Student: A tyrosine in a loop of this target has five binder side chains gathered around it. The target is a bacterial YdhG-like domain-containing protein, and the binder is an 88-residue minibinder.

The target's sequence is: MAKTDFKSVDEYQDTFQGEKKERLQAIRQTIREAAPDAEEVISYQIPAYKHFGFLIYYSAAKNHISLSYPYSAALLAEFKTELSKYKMSKSALQLPDKEPLPLDLIKRIVQYRMKENELAAASKPSKK

The starting binder's sequence is: SNVTKKQLLLYRDIAISLSKEYFPDKDFTKDIKSFIKKEIKKLKKSPISEDELHRSFFNFALRVMKDYSFSDVLYYFMDVRAVFIQSQ

Tutor: That is the target's Y44, met by binder H54 and F58 from helix 3 and F77, M78 and R81 from helix 4. All structures and binding effects here are computed rather than measured, and may be mistaken. We compare each mutant with the reference, the best design so far.

Student: Binder R55, in helix 3, only grazes target S43 and Y44. Would R to E at position 55 hurt the binder's grip?

Tutor: No, predicted binding holds steady. The glutamate just brushes Y44, so the charge reversal probably falls too far out to matter. We keep the starting design.

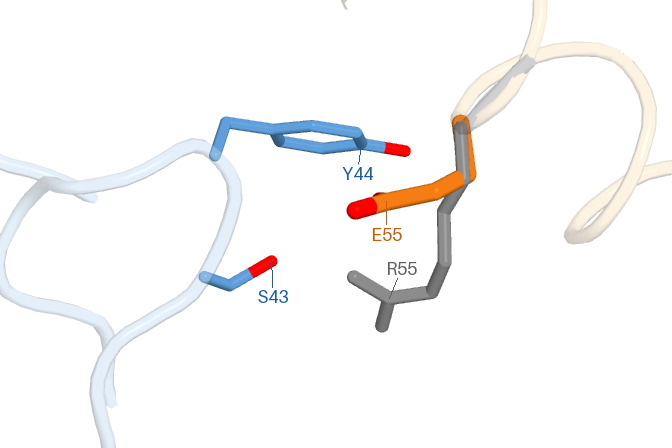
R to E at position 55 near target S43 and Y44, with the old side chain gray, the new one orange and target residues blue. Here and below, any dashes link polar atoms that lie close in one sampled model; the text goes by what most predictions agree on, which may be fewer bonds.

Student: Binder R81, in helix 4, rests against target Y44. Is R to N at position 81 an upgrade?

Tutor: No, it is a predicted sidegrade, so the reference stays. Asparagine finds no lasting partner, and binder H54 and M78 also leave Y44. Binder R55 moves onto that ring, which may compensate.

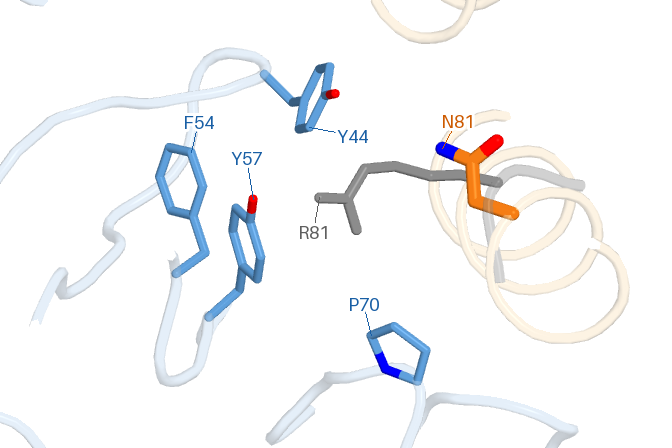
R to N at position 81, with target Y44, F54, Y57 and P70.

Student: Binder A82 sits against target P70. With A to Y at position 82, is the mutant expected to bind less well than the reference?

Tutor: Yes, weaker binding is predicted. Tyrosine reaches target P70, K90 and S91, but two hydrogen bonds disappear: binder D79 to target S89, and binder Q86 to the backbone of target Y71. The bulky ring seems to gain contact at its neighbours' expense.

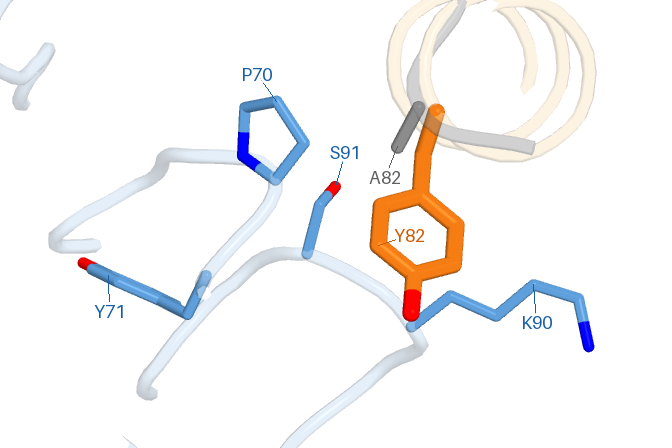
A to Y at position 82, with target P70, Y71, K90 and S91.

Student: Binder M78 lies against target Y44 and Y57. How does M to H at position 78 alter the interaction?

Tutor: The predicted interaction is greatly diminished, and the binder has no reliable placement. A rigid, polar ring is probably a poor substitute for a flexible, greasy chain between two tyrosines.

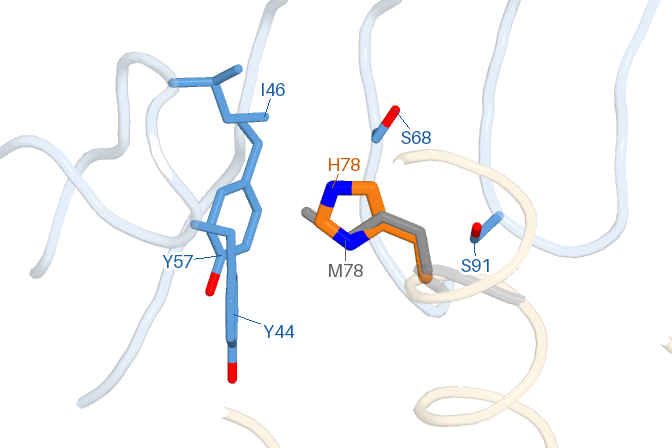
M to H at position 78, with the mutant laid onto the earlier design's pose beside target Y44, I46, Y57, S68 and S91.

Student: Binder F77 also leans on target Y44. Would F to Y at position 77 loosen the grip?

Tutor: Yes, predicted binding weakens sharply. The tyrosine still touches Y44 and adds a hydrogen bond to it, while binder H54 loses Y44 and binder F70 loses target I46. Perhaps accommodating the hydroxyl costs more than its bond returns.

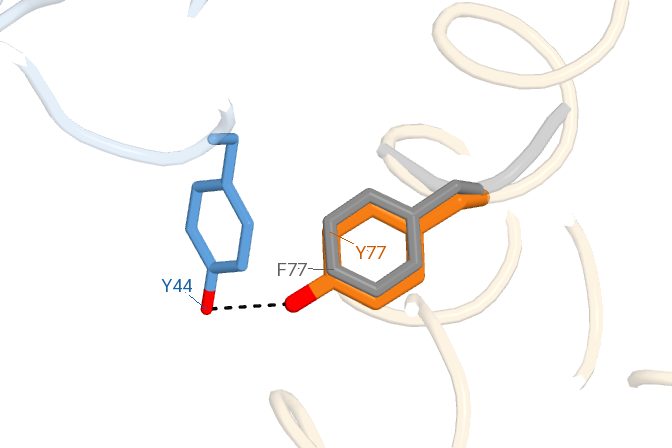
F to Y at position 77, beside target Y44.

Student: Binder Q86, near the end of helix 4, hydrogen-bonds to the backbone of target Y71. Is Q to N at position 86 an upgrade?

Tutor: Yes, a predicted upgrade, and this mutant becomes the reference. Asparagine gives up that bond, settles against target P70 and hydrogen-bonds to target K128. Binder A82 also gains target S91. The shorter amide may let the helix end nestle closer. K128 is the target's last residue and could be mobile, so I would trust that bond less.

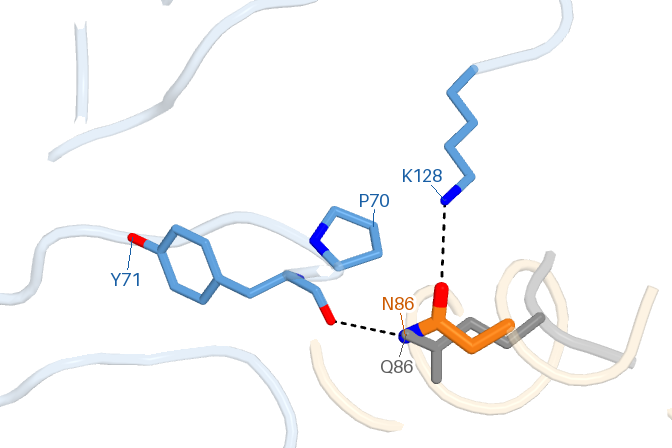
Q to N at position 86, with target P70, Y71 and K128.

Student: In this reference, binder I85 touches target P70 and K128. Is weaker binding predicted for I to L at position 85?

Tutor: Yes, that is the prediction. Leucine only skims P70 and loses K128, and binder A82 comes off target S91. The two side chains are equal in size, so isoleucine's branch near the backbone probably fits this spot better.

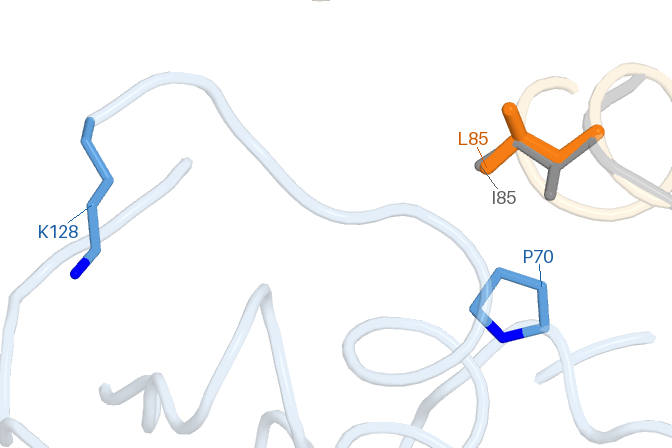
I to L at position 85, with target P70 and K128.

Student: Binder R81 still rests on target Y44. What does R to I at position 81 do to the interaction?

Tutor: It is predicted to diminish it. Isoleucine leaves Y44 and hardly reaches target P70, and binder M78 loses Y44 too. Asparagine gave up those Y44 contacts without a penalty, so their loss alone is no explanation. A branched, greasy side chain may suit this position less than a polar one.

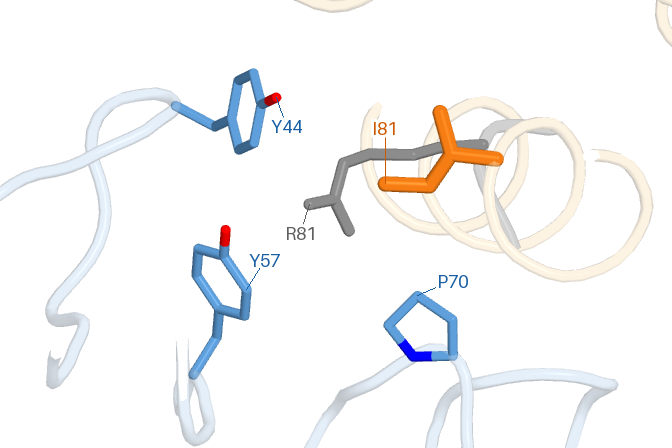
R to I at position 81, with target Y44, Y57 and P70.

Student: Binder M78 now touches target Y44 and Y57, and its backbone hydrogen-bonds to target S91. Would M to Q at position 78 hurt the grip?

Tutor: Yes, it is predicted to weaken binding greatly. Glutamine scarcely meets Y57, the binder shifts, and binder Y75 loses its hydrogen bond to target S66. Glutamine has about methionine's length, so its polarity is the likely problem, as it may be for histidine.

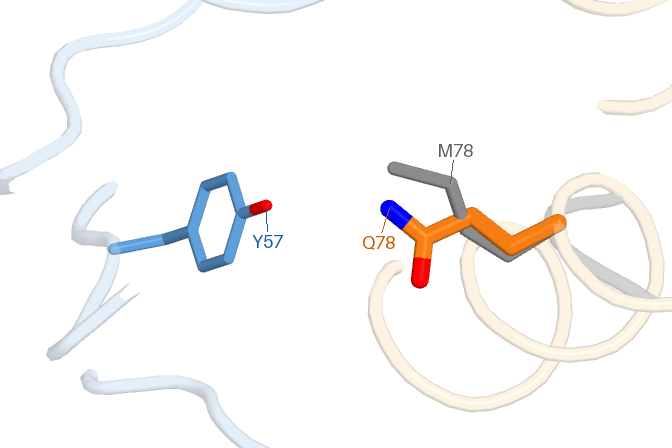
M to Q at position 78 near target Y57, with the old binder laid onto the new pose.

Student: Binder H54 has only a glancing contact with target Y44 in this reference. Is H to F at position 54 an upgrade?

Tutor: No, more of a sidegrade in the predictions. Phenylalanine does lie against Y44, but a ring that already has several partners may gain little from another. H54 stays.

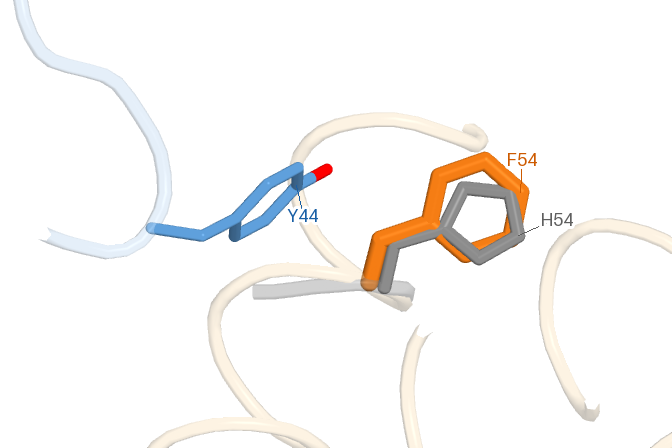
H to F at position 54, beside target Y44.

Student: Binder F77 still leans on target Y44. With N86 in place, is F to Y at position 77 expected to bind less well than the reference?

Tutor: Yes, weaker binding is predicted, though the drop is less severe than before. The hydrogen bond to Y44 forms again, and binder R55 gains target S43 and Y44, while binder R81 loses Y44. In both backgrounds, the hydroxyl appears to unsettle the packing around that ring.

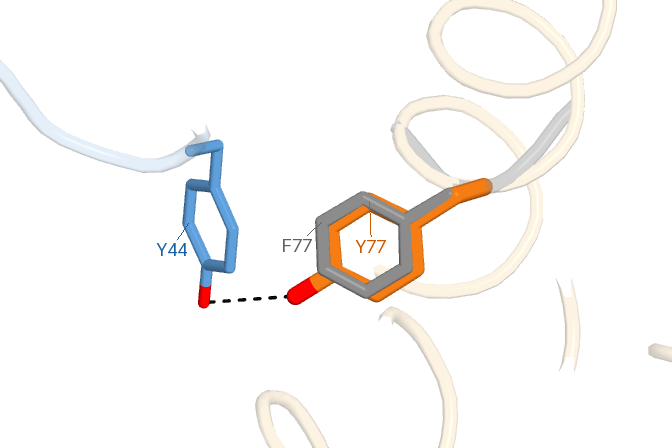
F to Y at position 77 in the N86 background, beside target Y44.

Student: For that same contact with target Y44, how does F to L at position 77 alter the interaction?

Tutor: The modelled interaction is greatly diminished. Leucine still touches Y44, and binder R55 again gains target S43 and Y44, so the contacts don't explain the drop. Taking tyrosine and leucine together, I infer that this position suits a flat, wholly nonpolar ring.

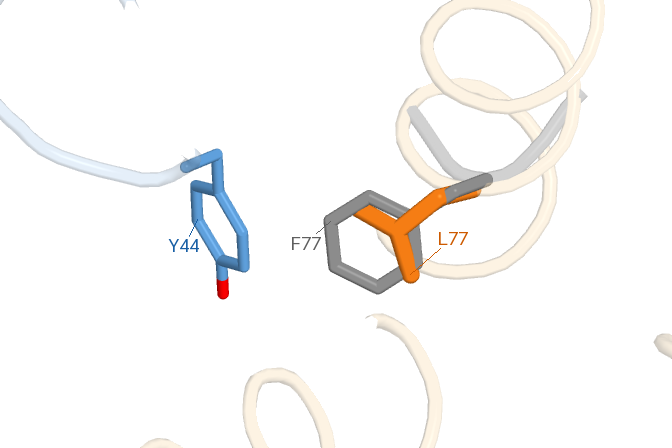
F to L at position 77, beside target Y44.

Student: Binder Y75, in helix 4, lies against target A61, H64 and S66 and hydrogen-bonds to the latter two. Would Y to D at position 75 hurt the grip?

Tutor: No, it is predicted to improve it, and this mutant becomes the reference, carrying both D75 and N86. Aspartate makes only faint contact with those three residues, and binder M78 loses target Y44, so the contacts offer no clear reason. The large ring may have been an awkward fit, or the negative charge may suit a site with lysines such as target K62 and K90.

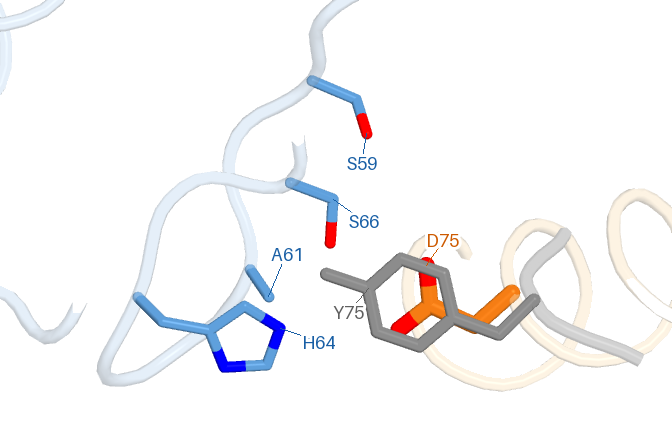
Y to D at position 75, with target S59, A61, H64 and S66.

Student: Binder K66, in the loop before helix 4, just brushes target M1. Is K to R at position 66 an upgrade?

Tutor: No, a large predicted downgrade. The binder adopts a different pose, with the arginine grazing target Y44. The charge is unchanged and the old contact is slight, so I can't account for the size of the effect.

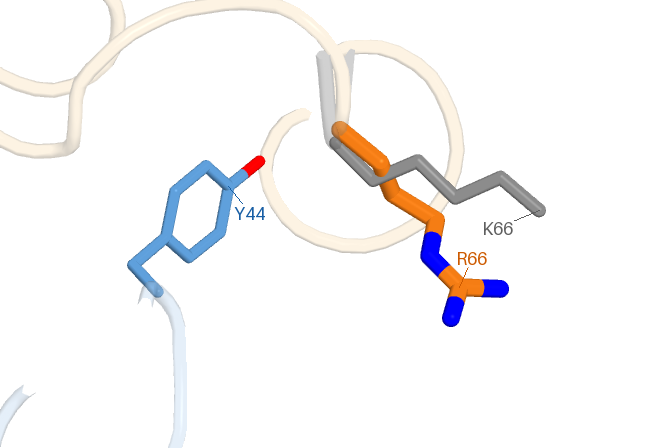
K to R at position 66 near target Y44, with the old binder laid onto the new pose.

Student: Binder M78 now packs only against target Y57. Is weaker binding expected from M to V at position 78?

Tutor: Yes, far weaker binding is predicted. Valine has a backbone hydrogen bond to target S91 but loses Y57, and binder N86 comes off target P70. Being nonpolar is apparently not enough. All three replacements fit the idea that this position needs both reach and a greasy tip.

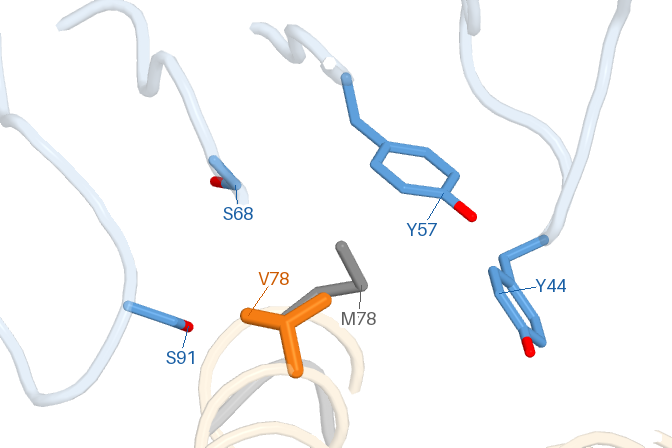
M to V at position 78, with target Y44, Y57, S68 and S91.

Student: In the present reference, binder H54 does rest against target Y44. How does H to F at position 54 alter the interaction here?

Tutor: It leaves the predicted interaction about the same. Phenylalanine makes the same contact, so either ring seems to serve, and the reference is unchanged.

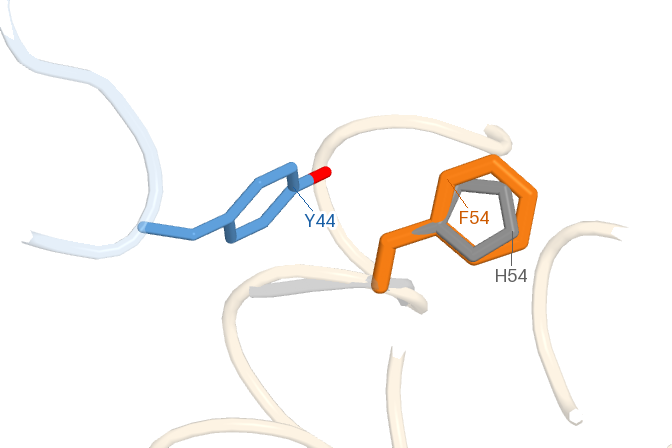
H to F at position 54 in the D75 and N86 background, beside target Y44.

Student: Which design comes out best overall?

Tutor: The one with Q to N at position 86 and Y to D at position 75. It is predicted to bind far better than the start, with a confidently modelled interface.

Its sequence is: SNVTKKQLLLYRDIAISLSKEYFPDKDFTKDIKSFIKKEIKKLKKSPISEDELHRSFFNFALRVMKDYSFSDVLDYFMDVRAVFINSQ

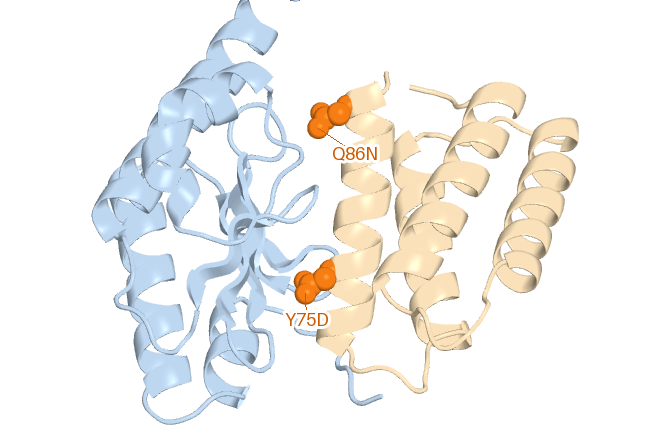
The final complex, with the target pale blue, the binder pale orange and the side chains changed from the start as orange spheres.

Student: What does this target want from a binder?

Tutor: The predictions favor a nonpolar centre, with phenylalanine at binder position 77 against target Y44 and methionine at 78 reaching target Y57. Binder F58, F70 and L74 extend that patch across target Y44, Q45 and I46, and binder D79 hydrogen-bonds to the target's S89 to S91 loop, though no mutant tests those four.

Around target P70, they favor a compact fit from binder A82, I85 and N86. At binder position 75, a small acidic side chain does better than tyrosine. Binder positions 54 and 55 tolerate the changes tried, and 81 accepts arginine or asparagine.

They argue against polar or short side chains at binder position 78, tyrosine or leucine at 77, a bulky ring at 82, isoleucine at 81, leucine at 85 and arginine at 66. An added hydrogen bond or contact is no guarantee of better predicted binding, so judge it alongside what happens to its neighbours.